The starting design was an 89-residue helical minibinder, modelled against an MPN domain-containing protein from Bacillaceae.

Target sequence: MEENKFIIHGIQYDMMIDHCSLYLPYEACGILAGRNNEVDSIWKLENELKSDRRFFISKNKIEDTVREISKQGKDILAIYHSHPTTTPVPSYLDIVNHPDPSVKLVIVSYKLNVLKVKCYDISNGLYKERPFSITPTH

Starting binder sequence: MKWKGKKNITFEDGKEILLRMQDLEAELPNSDKKKEIIEEIDELLKIYIKFLQSRMKGATLEERVFYFIYFLIYVNKYKRYLKKAKKEQ

Here is the predicted structure of the unmutated complex.
């Protein structure tokens, strides 16, 4: 029974944190992609409306992103999003509507201005924290 | 409200619902009808949740990821927003 380690390359990890930090106090979201449970690409989802009061990400943008990940021969390994003020715990709706057991959920929390990053496996209406490692950056 | 009871909520309807909730959110601080605005956001959110869940049913992995991103971004936000706003009533 070999456990599949979840690995996030340091460059992608840092880019995820930068993206989430730059969006404070607003939530940020994106996709972590790679092969064999090793994240080597990040796909930030950003507001498509030229508005500081309205936020929208189109279906076409997300579909194009998923299509491009597939064209590169990669899998969607995780979806990340930030919690600017709340704990890094998935909501009930996050759990019951989770797309697939092969996709992890990564939560970047800034509660009390303390950065905490947690990863979860979600399957059959249950969730479990998943350890991960970060490879060194150069 | 124009989506109440509508059986076939299209994707464009869903976009309009989101933008309407965002407009109502911006209006709330300066309104003298705060309770009515909160109730409209609450009703819109219920419609939106059902829309997303119906779209994920029988969908491909790619489509389920798409609609799940919408749960993460919008549904969680407005759930927290409504909880706070109702307390301040």
């Amino acid at each position: 029974m070999e456990e599949n380690k979840f690995i996030i390359h340091g460059i992608q990890y840092d880019m995820m944190i930068d993206h989430c930090s730059l969006y404070l106090p607003y939530e940020a979201c994106g996709i972590l992609a790679g092969r064999n449970n090793e994240v080597d690409s990040i796909w930030k989802l950003e507001n498509e409306l030229k508005s500081d009061r309205r936020f929208f990400i189109s279906k076409n943008k997300i579909e194009d992103t998923v299509r491009e990940i597939s064209k590169q021969g990669k899998d969607i390994l995780a979806i990340y999003h930030s919690h600017p003020t709340t704990t890094p715990v998935p909501s009930y709706l996050d759990i019951v509507n989770h797309p697939d057991p092969s996709v992890k959920l990564v939560i970047v929390s800034y509660k009390l201005n303390v950065l905490k990053v947690k990863c979860y496996d979600i399957s059959n209406g249950l969730y479990k924290e998943r350890p991960f490692s970060i490879t060194p950056t150069h | 409200m124009k989506w109440k009871g509508k059986k076939n909520i299209t994707f464009e309807d869903g976009k309009e619902i989101l933008l309407r909730m965002q407009d109502l959110e911006a209006e709330l601080p300066n309104s003298d009808k705060k309770k009515e605005i909160i109730e409209e956001i609450d009703e819109l959110l219920k419609i939106y949740i059902k829309f997303l869940q119906s779209r994920m049913k029988g969908a491909t992995l790619e489509e389920r990821v798409f609609y799940f991103i919408y749960f993460l971004i919008y549904v969680n936000k407005y759930k927290r927003y409504l909880k706070k706003a109702k307390k301040e009533q």

The binder's third helix formed most of the interface. Its V65, F68, I69, L72 and I73 faced a largely nonpolar surface that included target C29, F55, I62, I79 and P99, while its Y70 and Y74 hydrogen-bonded to the backbone of the target's F55–I57 loop. Helix 1 lay along the same loop, and helix 2 reached target N97.

All structures and effects on binding described here were computed, and none was measured. Each design was made from, and compared with, the best one so far, called the template.

## Design 1: F66D and N76Q

With F66D and N76Q, both in helix 3, the modelled interface deteriorated. The phenylalanine had rested against target K59 and I62, whereas aspartate lost the K59 contact and put a negative charge near target E63. Q76 kept the hydrogen bond to target D94 and added one to S91, making the aspartate the likelier cause.

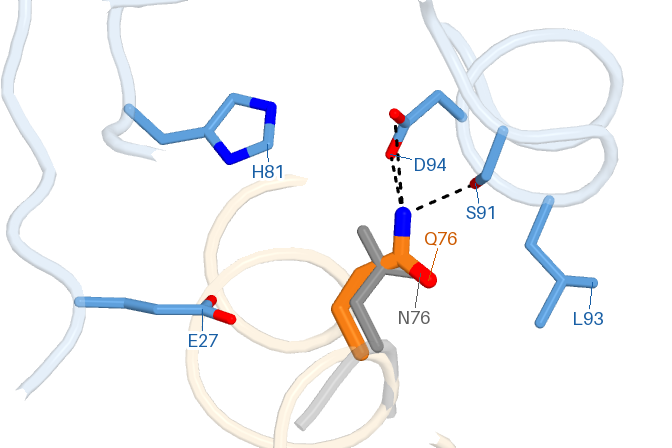
N76Q, with the old side chain in gray, the new one in orange, and target residues including S91 and D94 in blue. Here and below, any dashes link polar atoms that lie close in one sampled model; the text follows the consensus of the predictions, so the two can differ.

## Design 2: E62Y and F68N

The pairing of E62Y and F68N was predicted to be damaging. Binder position 62 still met target V66. F68, however, had filled a pocket lined by target I79, D94, N97, H98, P99 and L105, and asparagine reached only P99 and the N97 backbone. Leaving that pocket underfilled probably explained the result.

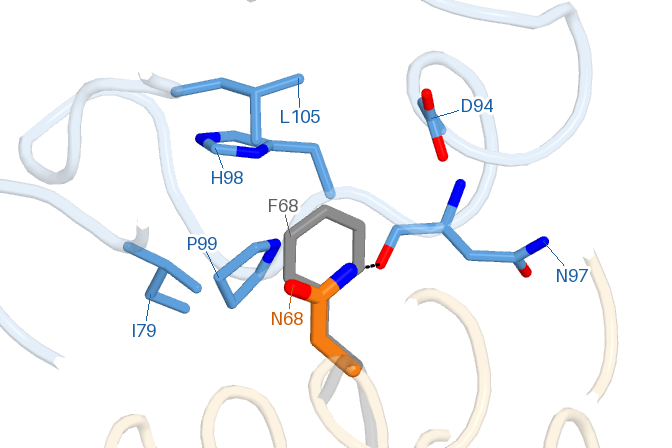
F68N among target I79, N97, P99 and L105.

## Design 3: F68Y and N76E

F68Y with N76E was predicted to be tolerated, and the starting design remained the template. Tyrosine preserved most of the ring's contacts and hydrogen-bonded to target H98 and the D94 backbone. E76 bonded to target S91 but sat near the like-charged D94. A gain and a loss may have cancelled.

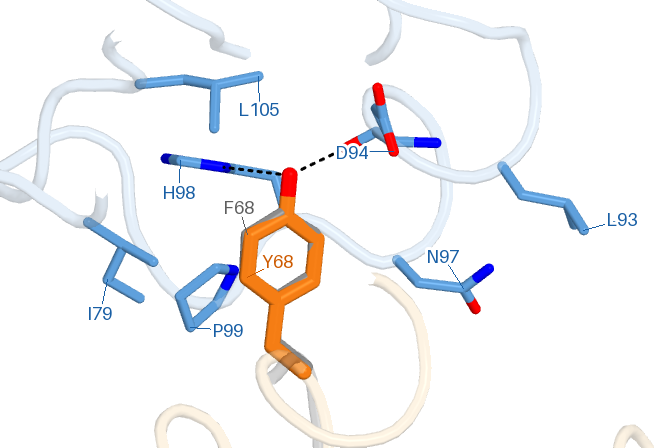
F68Y with target D94, H98 and P99.

## Design 4: F71L and L72A

Shrinking two neighbours in helix 3, through F71L and L72A, left the modelled interface about the same, and neither was kept. L71 retained target N97 and reached L93, while alanine still touched target H81. Full bulk seemed dispensable at these positions.

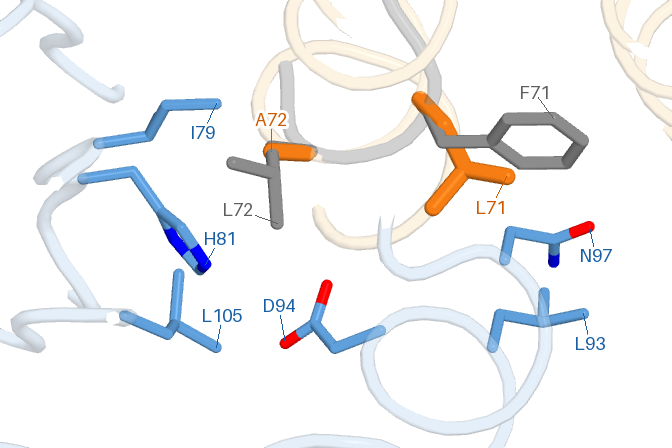
F71L and L72A near target H81, L93 and N97.

## Design 5: I73L

The modelled interface improved with I73L, which entered the template. Isoleucine had contacted target F55 and I57; leucine contacted F55 and C29. The two are equal in size, but leucine branches farther from the backbone and generally suits helices better, so either fit or helix stability could have contributed.

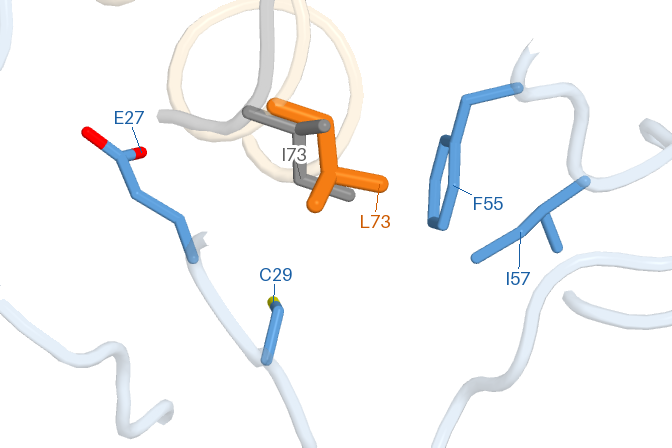
I73L beside target C29, F55 and I57.

## Design 6: F66H and Y70I

Together, F66H and Y70I were predicted to be damaging. Histidine maintained the contacts with target K59 and I62. Isoleucine also stayed against target I62 but, lacking a hydroxyl, gave up the tyrosine's hydrogen bond to the target I57 backbone. That loss was a plausible cause, although neither change was tested alone.

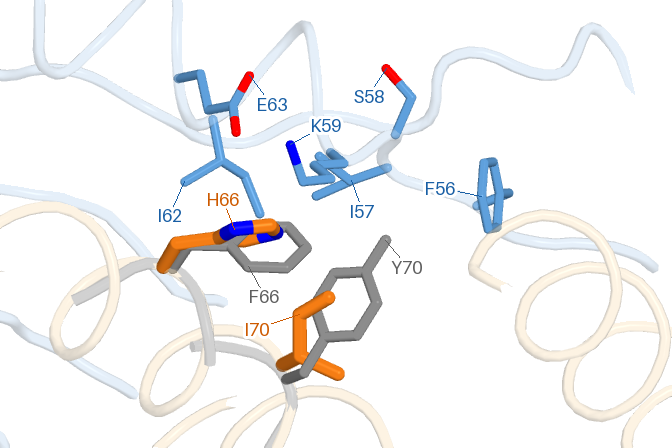
F66H and Y70I with target I57, K59 and I62.

## Design 7: F66I and L73I

Combining F66I with the reversal L73I made little difference to the modelled interface, so the template stood. I66 met target E63 as well as K59 and I62, and binder Y70 gained a hydrogen bond to the target K59 backbone. I73 retained target C29 and F55. Given design 5, a benefit at position 66 may have offset a cost at 73.

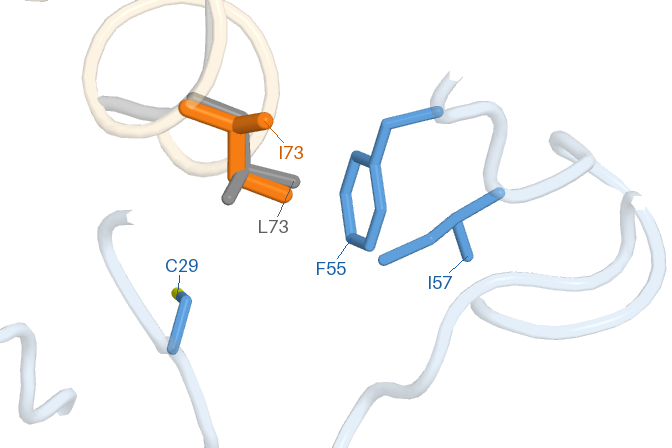
L73I next to target C29, F55 and I57.

## Design 8: K15I and R80Y

K15I in helix 1 and R80Y in helix 3 were predicted to be tolerated, but were not carried forward. Position 15 lost its contact with target F56, and position 80 exchanged a salt bridge to target E27 for a glancing touch on T85. Neither original interaction appeared essential.

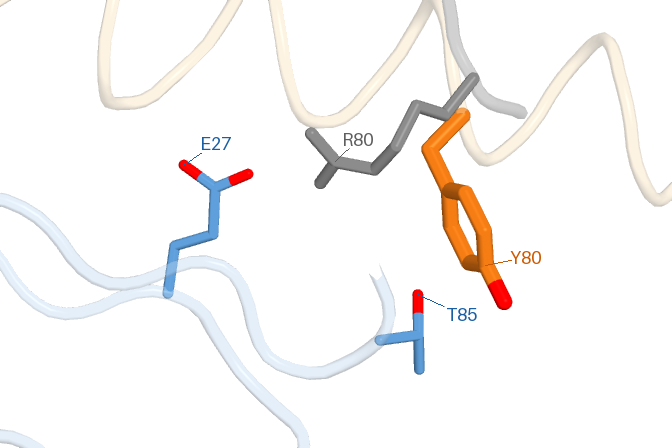
R80Y near target E27 and T85.

## Design 9: V75A

After V75A, the modelled interface was essentially unchanged, and the template kept valine. This helix 3 residue had only grazed target L93, and alanine made no consistent contact, so there was probably little to lose.

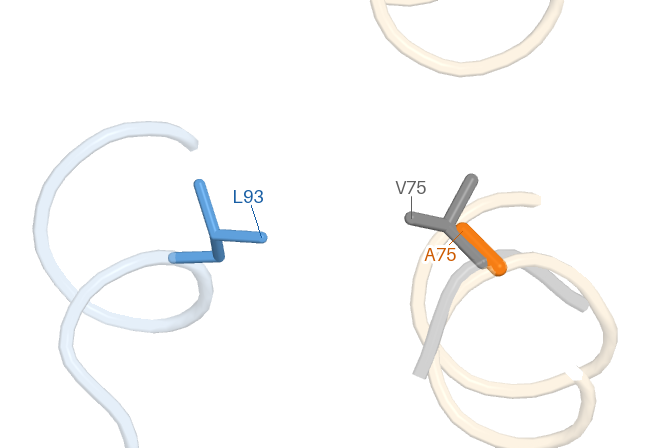
V75A alongside target L93.

## Design 10: R80K

R80K was predicted to be tolerated, without displacing the template. Lysine preserved the positive charge but lost the salt bridge to target E27 and merely brushed T85. As in design 8, this bridge seemed to contribute little.

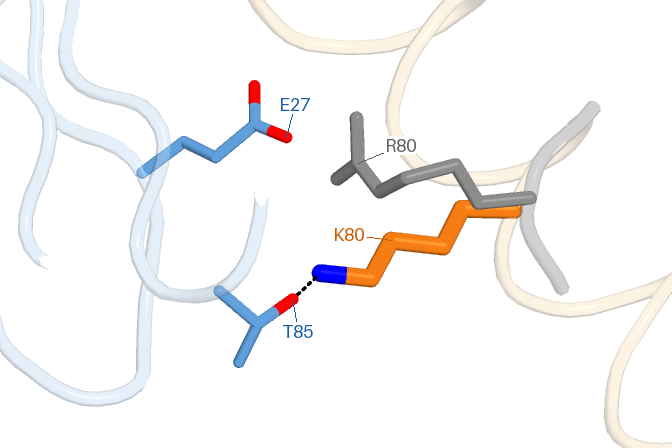
R80K with target E27 and T85.

## Design 11: E62V and F66V

Two valines in helix 3, E62V and F66V, were predicted to be advantageous, and both joined the template. Binder V62 touched target E63 in addition to target V66. Binder V66 held the contacts with target K59 and I62, and binder Y70 gained a hydrogen bond to the target K59 backbone, as in design 7.

Removing an acid near target E63 may have helped, as may a compact nonpolar residue that let the helix settle closer. Their shares could not be separated, and the gain came despite lost contacts with target I31, I76 and N97.

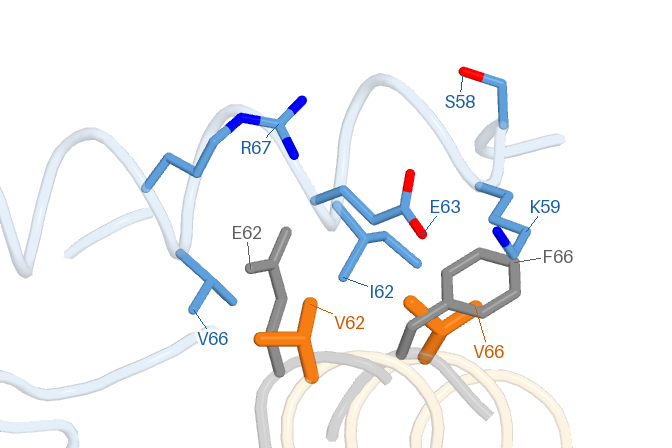
E62V and F66V facing target K59, I62, E63 and V66.

## Design 12: L73F

On its own, L73F made the modelled interface deteriorate. The ring kept target C29 and F55 and reached A28, but lost I57, while binder L61 parted from target P99. Phenylalanine may have been too bulky here, shifting how the helix sat.

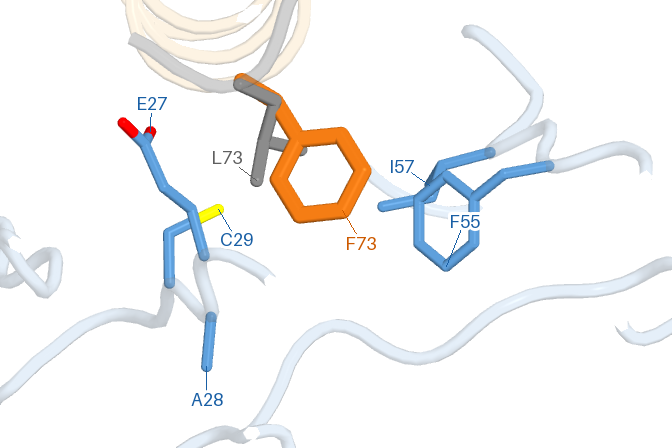
L73F among target A28, C29, F55 and I57.

## Design 13: L18Y and K79W

Introducing L18Y and K79W was predicted to be damaging. In helix 1, L18 had leaned on target F56, whereas tyrosine only skimmed F55. Binder Y74 also lost its hydrogen bond to the target F55 backbone. Since W79 still met target L93, the disturbance around the loop was the more likely explanation.

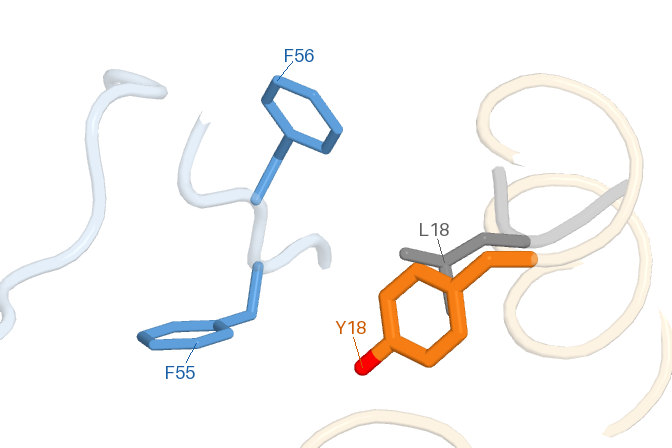
L18Y beside target F55 and F56.

## Design 14: F11D and V65I

With F11D and V65I the modelled interface improved, and this design became the template. In helix 1, aspartate replaced a ring resting on target K59 with a salt bridge to it. I65 offered a slightly larger nonpolar group to the same target residues, I79 and P99.

Binder E63 and Y67 also gained a salt bridge and a hydrogen bond, respectively, to target K59, and binder L72 reached target L105. Better pairing of the lysine, fuller packing, or both could have been responsible.

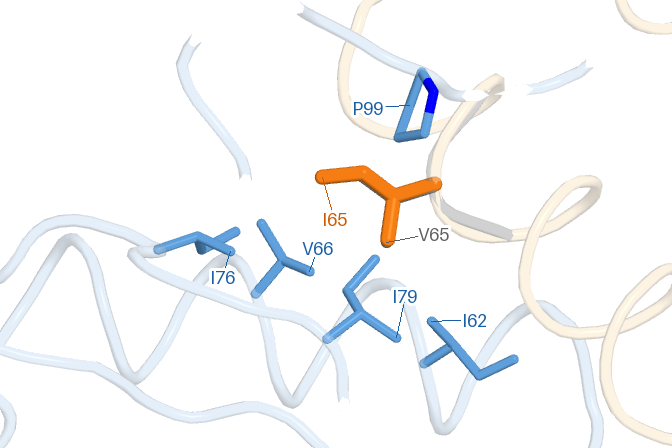
V65I with target I62, I79 and P99.

## Design 15: V62I and R80K

The modelled interface held steady under V62I and R80K, and neither was adopted. Isoleucine touched target E63 and V66 just as valine had, and lysine reproduced arginine's salt bridge to target E27 and contact with T86. Both changes conserved the local chemistry.

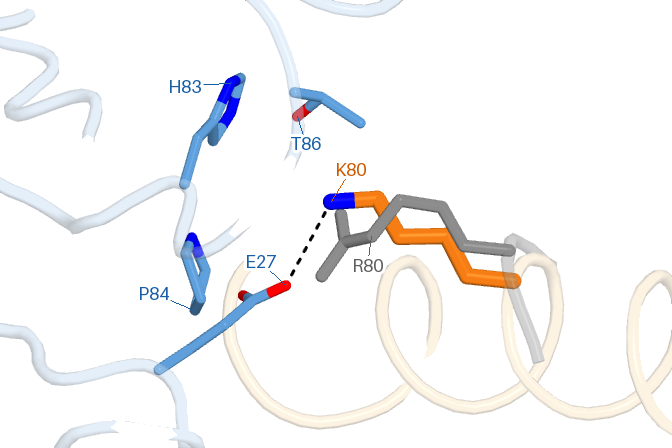
R80K near target E27, P84 and T86.

## Design 16: L61V

L61V, at the start of helix 3, was predicted to be tolerated, though the template kept leucine. The shorter side chain lost target P99 and scarcely reached D100, suggesting that packing at this edge mattered little.

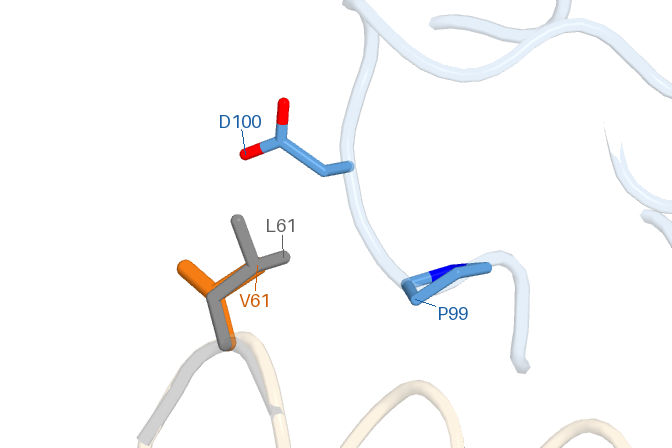
L61V next to target P99 and D100.

## Design 17: L18F and L72F

When L18F and L72F were combined, the modelled interface deteriorated. F18 made only faint contact with target F55 and F56, and binder Y74 again lost its bond to the target F55 backbone. F72 kept target H81 but traded D94 and L105 for E27 and C29. The echo of design 13 suggested that rings fitted poorly at position 18, though F72 may also have contributed.

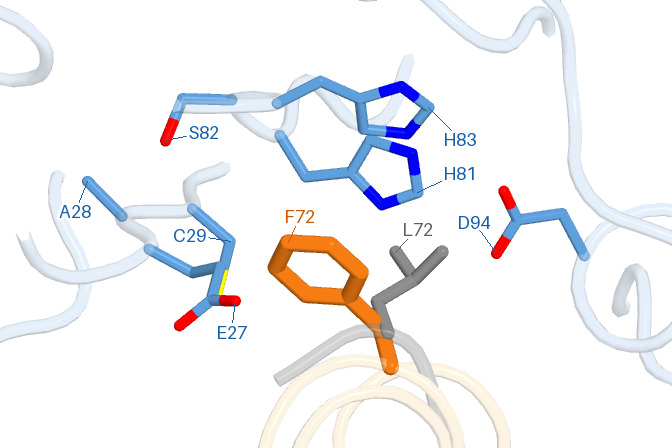
L72F among target E27, C29, H81 and D94.

## Design 18: R80K

Tried alone on the current template, R80K was again predicted to be tolerated and was not retained. Lysine kept the salt bridge to target E27 and added a hydrogen bond to T86. The extra bond brought no evident predicted benefit.

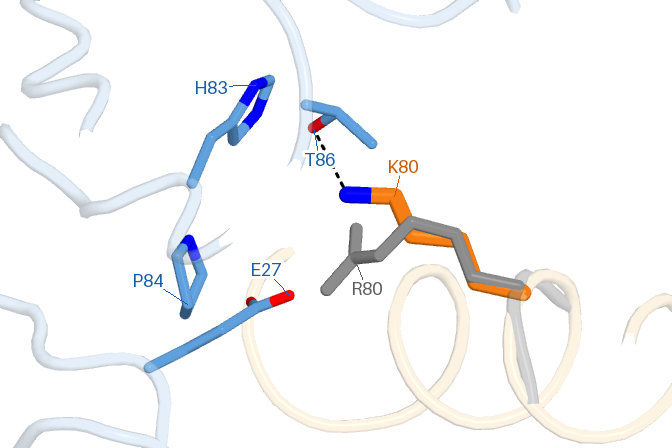
R80K alongside target E27 and T86.

## Design 19: K15L and L73I

K15L with L73I was predicted to be damaging. L15 still touched target F56, but binder L18 and L19 lost their respective contacts with target F56 and R54. Position 73 swapped target E27 for I57 while keeping C29 and F55. The result agreed with the earlier preference for leucine there, although a loosened helix 1 could also have mattered.

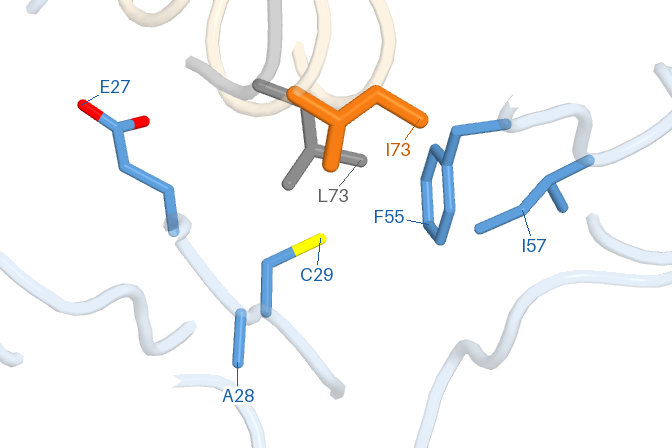
L73I with target E27, C29, F55 and I57.

## The best design and what the target favored

Design 14 ranked highest, with a confidently predicted interface far better than that of the starting design. It carried F11D, E62V, V65I, F66V and I73L.

Final binder sequence: MKWKGKKNITDEDGKEILLRMQDLEAELPNSDKKKEIIEEIDELLKIYIKFLQSRMKGATLVERIVYFIYFLLYVNKYKRYLKKAKKEQ

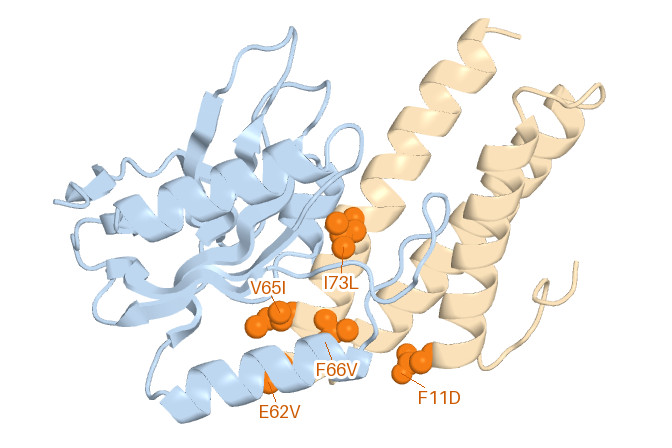
The whole final complex, with the target in pale blue, the binder in pale orange and side chains that differ from the start as orange spheres.

The predictions favored a binder whose third helix carried the interface on a closely fitted nonpolar face. Position 68 suited an aromatic ring, phenylalanine or tyrosine, in the pocket around target I79 and P99. Position 73 suited leucine against target C29 and F55, the only preference established by single changes. Aliphatic residues were favored at binder 62, 65 and 66, on the evidence of paired changes.

Around that face, the best models kept binder Y70 and Y74 bonded to the target's loop backbone, binder L18 against target F56, and acidic partners, including binder D11, near target K59. Binder positions 61, 75 and 80 were forgiving, and 71 and 72 accepted smaller residues.

The predictions argued against phenylalanine at binder 73. With less certainty, because the changes came in pairs, they also disfavored a small polar residue at 68, aspartate or histidine at 66, loss of the tyrosine at 70, and aromatic rings at 18 or 72.